# A minibinder for a cyanobacterial DUF2470 protein

The target is a DUF2470 domain-containing protein from Cyanobacteriota. Its binding site is a mostly helical surface, with the N-terminal loop at one edge.

Target sequence: MGDPLTPQVSERICKHMNEDHADAIALYARVFGQVEGVTQARMQAIDPEGMDLRVQVDGAVQTLRIRFDHPLRDSEDAHQTLIAMVKQARAQVKQATK

Starting binder, 75 residues: SEEEAAAQAEDRPLERELRRVIAMAKDPGKREEVRRQYAELARRAKSPRLREDVRFIRQFFELQVKLAEEEEAAD

Backbone model:
Amino acid sequence: MGDPLTPQVSERICKHMNEDHADAIALYARVFGQVEGVTQARMQAIDPEGMDLRVQVDGAVQTLRIRFDHPLRDSEDAHQTLIAMVKQARAQVKQATK
Amino acid sequence: SEEEAAAQAEDRPLERELRRVIAMAKDPGKREEVRRQYAELARRAKSPRLREDVRFIRQFFELQVKLAEEEEAAD
Repeated sequence: MGDPLTPQVSERICKHMNEDHADAIALYARVFGQVEGVTQARMQAIDPEGMDLRVQVDGAVQTLRIRFDHPLRDSEDAHQTLIAMVKQARAQVKQATK
Repeated sequence: SEEEAAAQAEDRPLERELRRVIAMAKDPGKREEVRRQYAELARRAKSPRLREDVRFIRQFFELQVKLAEEEEAAD
């Protein structure tokens, strides 16, 4: 059972994602945000309805909101959703390259 | 007193170990050791918050390994 998605819980999730999984964040931006030329991406916040990404494209920084396909119940749901989205994004990339 | 602050204080030594293992995970030659140490941290973690974080980090680690293995097979 996870914690409610408070600002503090959001900050912890974002910190971990930014420190260890920056490639996943860039992948989310490219696939779900449909942003071309992403050179760097950071997770700025996560809430039950979506996540806010800060992406760098062509030397410029922009904010991107990616919505989830369901309201997140808690931090455990957020974790599982983020993992599932990496798998989904990778599958879409592989399908497009065939 | 603040239960959240007490829980964080109890978790602090394990969080330091977790960060060390995360850094170790960047070396592909240490994947077996990393896997073993993540399993140990998962067993030792007491707070629900840290246990959840370790589970999340382990799942991402295994996904990263799977992706790396797919890249090697494509070569």

The middle of the target site holds nonpolar M17, A24, I83 and V86, bordered by H16, H21 and H79. Target D3, R12 and E76 lie toward one end, and K87, R90 and K94 toward the other. The binder meets this surface mainly through helix 3, where all the replacements below sit unless noted.

All structures and binding outcomes here are predicted from models of the complex, and none is measured. Each variant is made from, and compared with, the template, meaning the best design up to that point.

## The two ends of the binding helix

Once E52D+I57V is made, the predicted interaction with the target is undermined. In the starting binder, E52 hydrogen-bonds to target S75, H79 and the backbone of E76, while I57 has no consistent partner. Aspartate keeps the charge but may be too short to reach the same groups. The variant cannot be placed reliably on the target, however, and either replacement could be responsible. The starting binder remains the template.

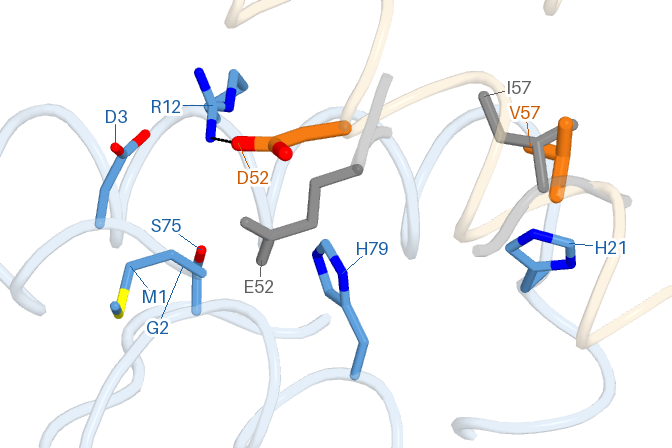
E52D+I57V, with old side chains in gray, new ones in orange and target residues, including D3, R12, H21, S75 and H79, in blue. The close-ups each come from a single predicted structure, whose polar contacts are dashed; only those that persist from model to model count as bonds in the text.

The Q64N+L67D variant is predicted to gain affinity for the target. Binder Q64 only grazes target H21 and D23, whereas N64 hydrogen-bonds to R90. Binder L67 rests against R90, whereas D67 forms salt bridges with R90 and K94. Polar and acidic groups appear to suit this basic patch, even though binder L63 loses its contact with target V86. The share of each replacement is unknown, and both enter the template.

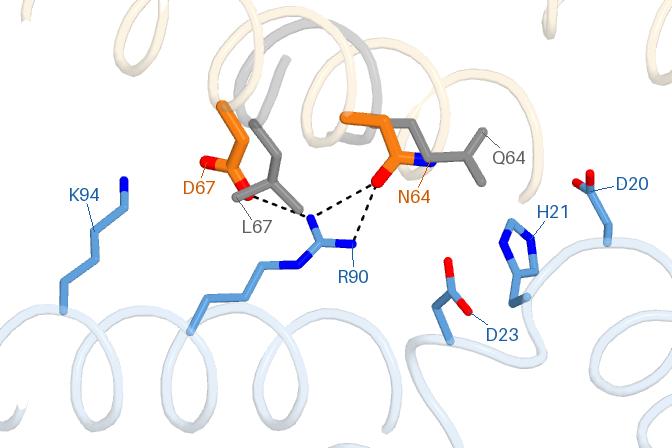
Q64N+L67D beside target D20, H21, D23, R90 and K94.

## The nonpolar center and its border

If the binder undergoes F60N, its complex with the target is expected to form less readily. Binder F60 lies among target M17, H21, A24, I83 and V86, and with asparagine there the model finds no dependable arrangement. A small amide probably cannot cover this largely nonpolar surface as the ring does. The template keeps F60.

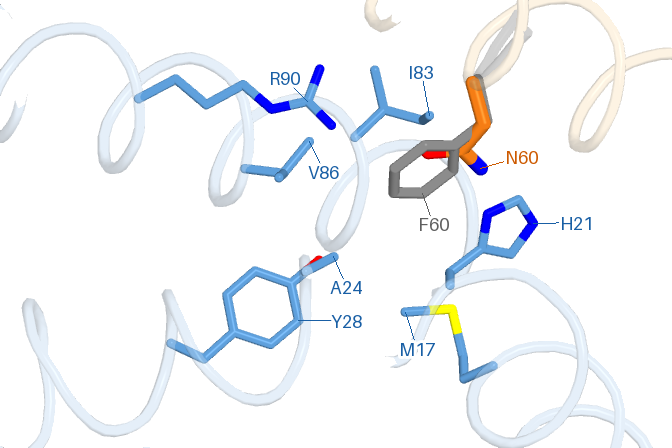
F60N among target M17, H21, A24, Y28, I83, V86 and R90.

Once L63V is made, the modeled interaction is strengthened. In the template, L63 touches target I83 and K87, while the smaller valine touches only K87. Elsewhere, binder D67 now packs against target R90, and binder E52 comes near the like-charged target D3. A smaller side chain may let this end of the helix settle better, though the contacts do not clearly explain the gain. V63 is carried forward.

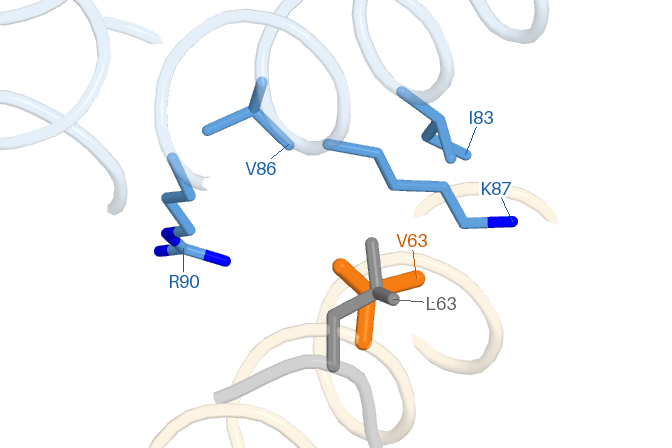
L63V beside target I83, V86, K87 and R90.

The D53K+V63D variant is predicted to lose a great deal of affinity. Binder D53 forms a salt bridge with target R12 and leans on H16, and binder V63 lies against target K87. The variant has no trustworthy placement. Lysine would plausibly repel R12, and aspartate may be poorly tolerated near nonpolar I83 and V86, but the effects cannot be separated. Neither replacement is kept.

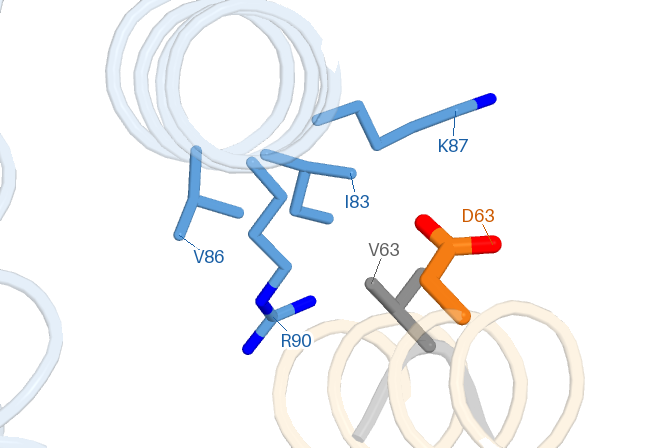
V63D beside target I83, V86, K87 and R90.

If the binder undergoes F56I, its complex is expected to form far less readily. Binder F56 sits against target M17, H79 and I83, and the isoleucine variant yields no well-defined complex. Being hydrophobic seems insufficient here, as a shorter, branched side chain likely lacks the reach and flat face of the ring. The template retains F56.

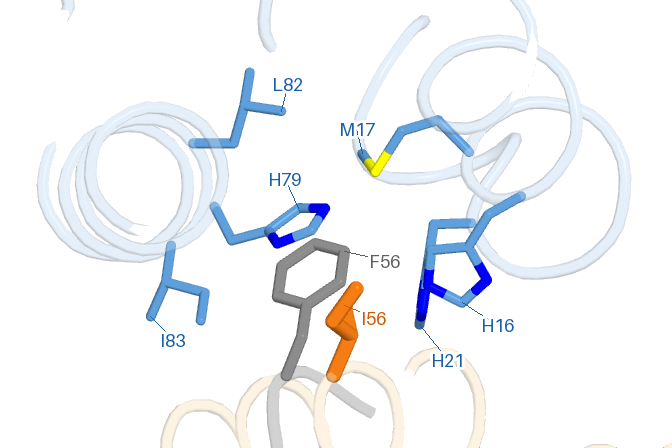
F56I among target H16, M17, H21, H79, L82 and I83.

## Polar contacts flanking the center

Once D53T is made, the predicted interaction is weakened. Binder D53 pairs with target R12 and touches H16, whereas threonine holds no lasting contact with the target. Loss of the charge pair is the likely cost, and the template is unchanged.

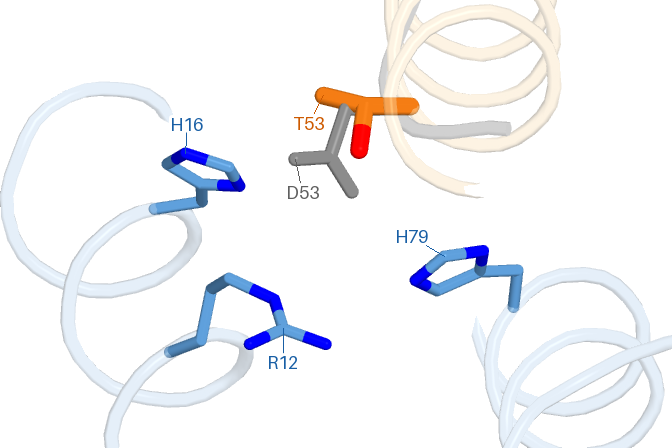
D53T near target R12, H16 and H79.

The Q59E+D67Q variant is computed to lose affinity. Binder E59 does what Q59 does, hydrogen-bonding to target Q80 and lying against I83. Binder Q67 still touches target R90 but gives up the salt bridges that D67 makes with R90 and K94. The visible loss is at position 67, although a new charge beside nonpolar I83 could also carry a penalty. The pair is set aside.

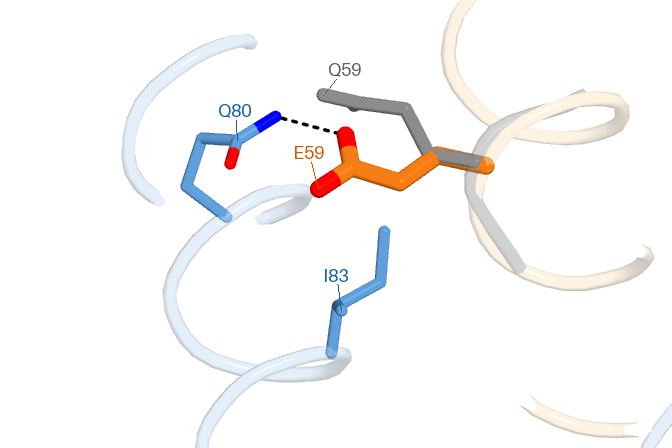
Q59E beside target Q80 and I83.

If the binder undergoes D53S, its complex is predicted to form less readily. Like threonine, serine loses the contacts with target R12 and H16 and makes no stable new ones. Since branched and unbranched hydroxyl side chains both fall short, the missing carboxylate is a likelier cause than crowding. D53 stays in the template.

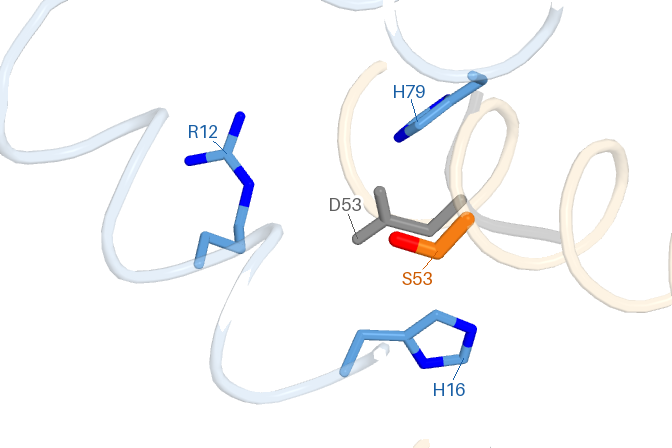
D53S near target R12, H16 and H79.

Once Q59K+E70L is made, the modeled interaction is severely undermined. In the template, Q59 hydrogen-bonds to target Q80 and touches I83, while E70 forms a salt bridge with target K94. The variant's position is too uncertain for its contacts to be read. Leucine cannot pair with K94, and both replacements make the binder less negative near a basic stretch of the target, so either may contribute. Neither is adopted.

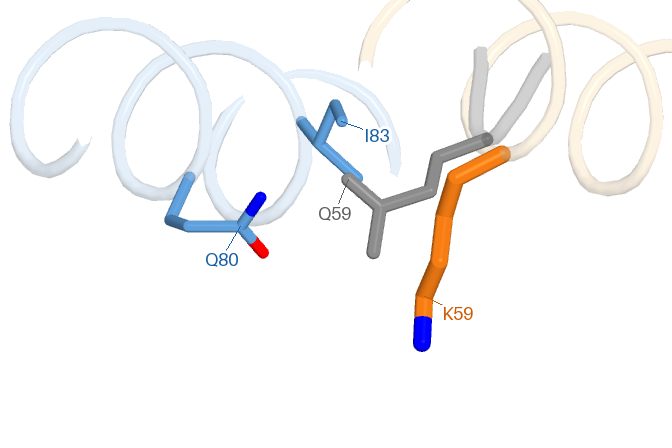
Q59K beside target Q80 and I83, with the variant laid onto the template's pose.

## The surface around target H21

The R49T+F60L variant is expected to lose affinity. Binder T49 still touches target R12 and removes the close approach of like charges seen with R49. Binder L60 reaches H21 and I83 but, unlike F60, misses M17, A24 and V86. Binder F56 gains contact with target L82, and binder N64 a hydrogen bond to H21. Thinner packing at position 60 plausibly outweighs these changes, though the effect of R49T alone is unknown. The template stands.

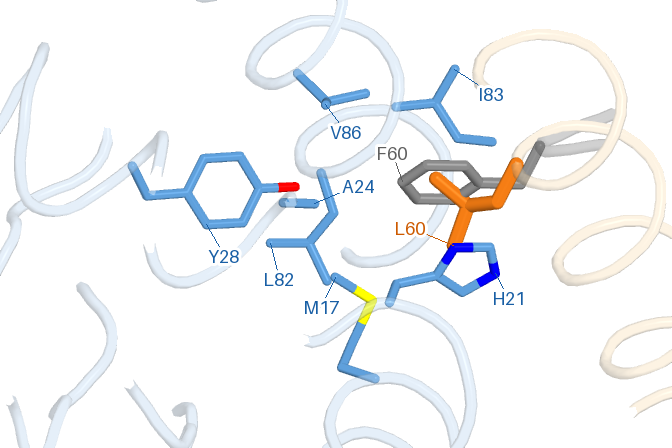
F60L among target M17, H21, A24, Y28, L82, I83 and V86.

If the binder undergoes F60L+N64D, its complex is predicted to form less readily. Leucine again touches only target H21 and I83. Binder D64 turns the hydrogen bond with R90 into a salt bridge and also hydrogen-bonds to H21. Binder D53 gains a hydrogen bond to target H16, and F56 again reaches L82. Both leucine variants fall behind, which suggests that added polar contacts do not make up for the ring. Neither replacement is carried forward.

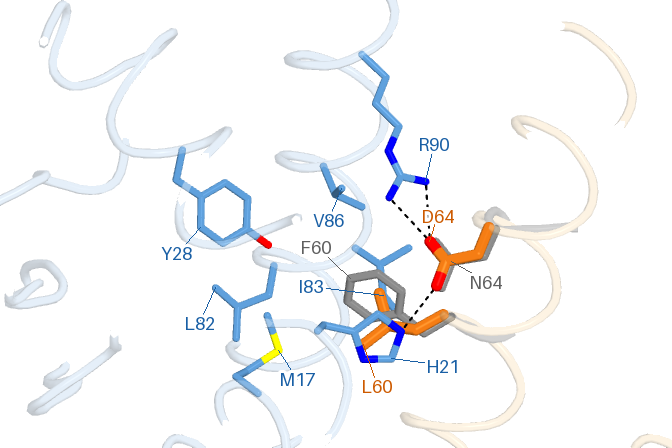
F60L+N64D with target residues including M17, H21, I83, V86 and R90.

Once F60T is made, the predicted interaction is greatly weakened. No reliable complex emerges without the ring that spans target M17, H21, A24, I83 and V86. Threonine is small and partly polar, and together with asparagine and leucine it points to a need for a large nonpolar surface here. The template keeps F60.

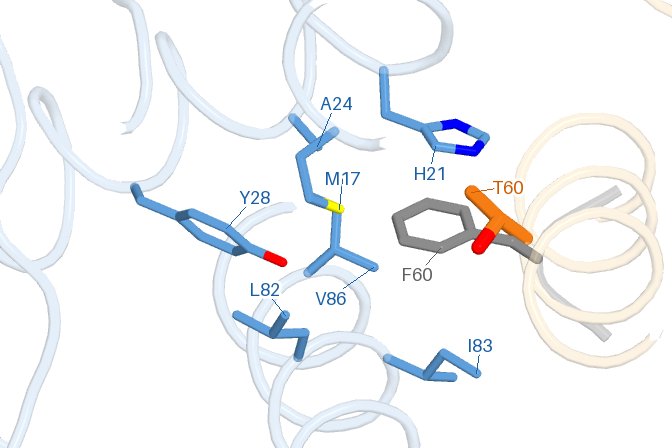
F60T among target M17, H21, A24, Y28, L82, I83 and V86.

## Helix 1 and the basic patch

The I22N+N64E variant is predicted to keep roughly the affinity of the template. On binder helix 1, N22 preserves the contact that I22 makes with target D20 and adds a hydrogen bond to it. Binder E64 exchanges the hydrogen bond to R90 for a salt bridge and hydrogen-bonds to H21, while F60 also reaches target L82. These additions bring no clear benefit, perhaps because polar groups must shed water to pair. The template is unchanged.

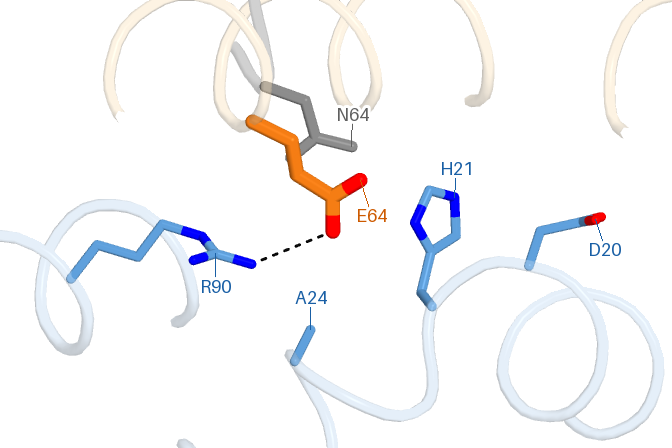
N64E beside target D20, H21, A24 and R90.

If the binder undergoes Q8E+D67E, its complex is expected to form about as readily. Position 8, on binder helix 1, has no regular target partner before or after. Binder E67 still lies against target R90 and pairs with K94, but lacks the salt bridge that D67 makes with R90. The flexible basic side chains seem able to accommodate either acid. The template keeps Q8 and D67.

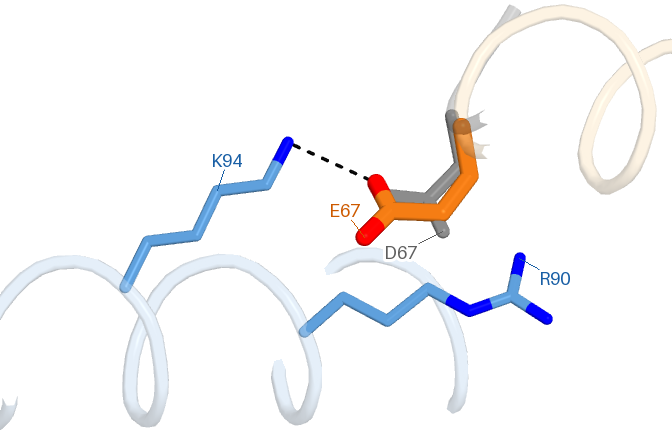
D67E beside target R90 and K94.

## The target's N-terminal loop and histidines

Once P48R+I57H is made, the predicted interaction is greatly strengthened. Binder P48 has no stable target contact, whereas R48 forms a salt bridge with D3 in the target's N-terminal loop. Binder I57 only brushes target H16, whereas H57 packs against H16, D20 and H21 and hydrogen-bonds to H21. Binder F56 gains contact with H21 too. Both positions now appear matched to polar neighbors, so neither can be given the credit alone. Both replacements enter the template.

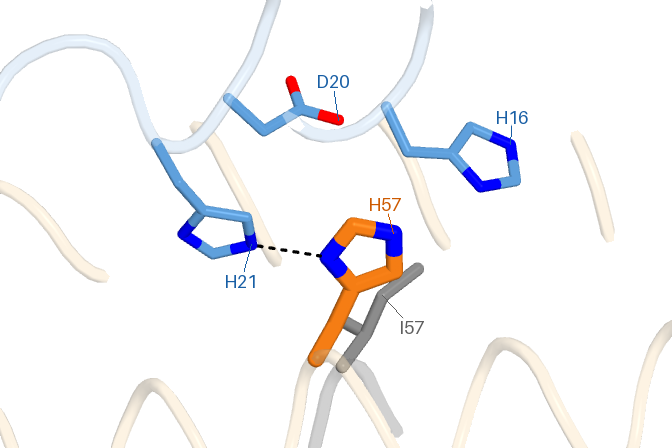
I57H beside target H16, D20 and H21.

The F56W+D67E variant is computed to lose affinity. Binder W56 keeps the contacts with target M17, H79 and I83 and adds I13 and H16, but loses H21, while binder H57 loses D20. At binder position 67, the salt bridge shifts from target R90 to K94. D67E is tolerated alongside Q8E in the previous template, so the bulkier ring is the likelier cause, perhaps by disturbing the fit around H57. The pair is not kept.

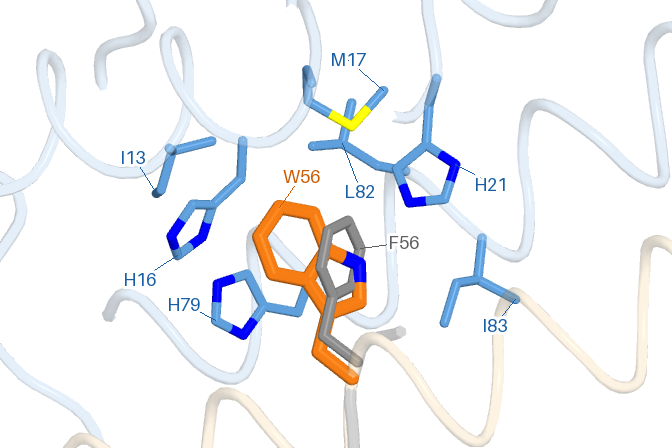
F56W among target I13, H16, M17, H21, H79, L82 and I83.

## The whole interface

The best design overall carries P48R+I57H+L63V+Q64N+L67D. It is predicted to bind far better than the starting binder, and its interface is modeled with confidence.

Final sequence: SEEEAAAQAEDRPLERELRRVIAMAKDPGKREEVRRQYAELARRAKSRRLREDVRFHRQFFEVNVKDAEEEEAAD

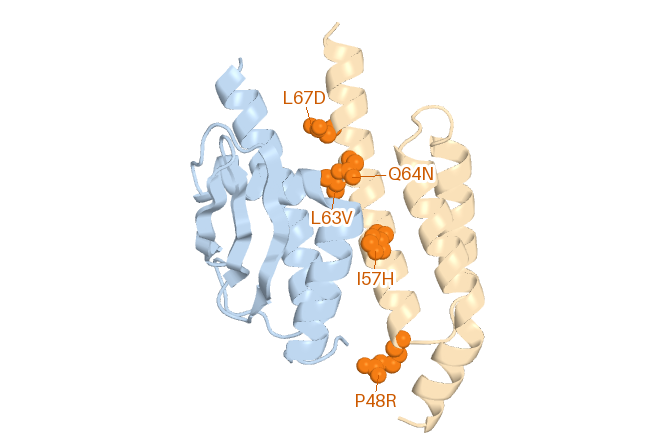
The final complex, with the target in pale blue, the binder in pale orange and the side chains that differ from the start as orange spheres.

The predictions favor a helix that lays phenylalanines at binder positions 56 and 60 over the surface around target M17 and I83. Beside them, they favor a small nonpolar valine at 63 and, tested together with R48, a histidine at 57 that both packs and hydrogen-bonds at target H21.

Around this center, the favored side chains complement the target's charges. Binder R48 pairs with target D3, D53 with R12, R55 with E76, D67 with R90 and E70 with K94. Hydrogen bonds run from binder E52 to target S75 and H79, from Q59 to Q80 and from N64 to R90. Positions 64 and 67 appear to accept glutamate as well.

The predictions argue most directly against smaller side chains at 56 or 60 and against removing the acid at 53. Tryptophan at 56, aspartate at 52 or 63, a charge at 59 and loss of the acid at 67 or 70 also call for caution, although each is seen only alongside another replacement. Extra contacts alone do not assure higher predicted affinity, least of all when they come with the loss of a central phenylalanine.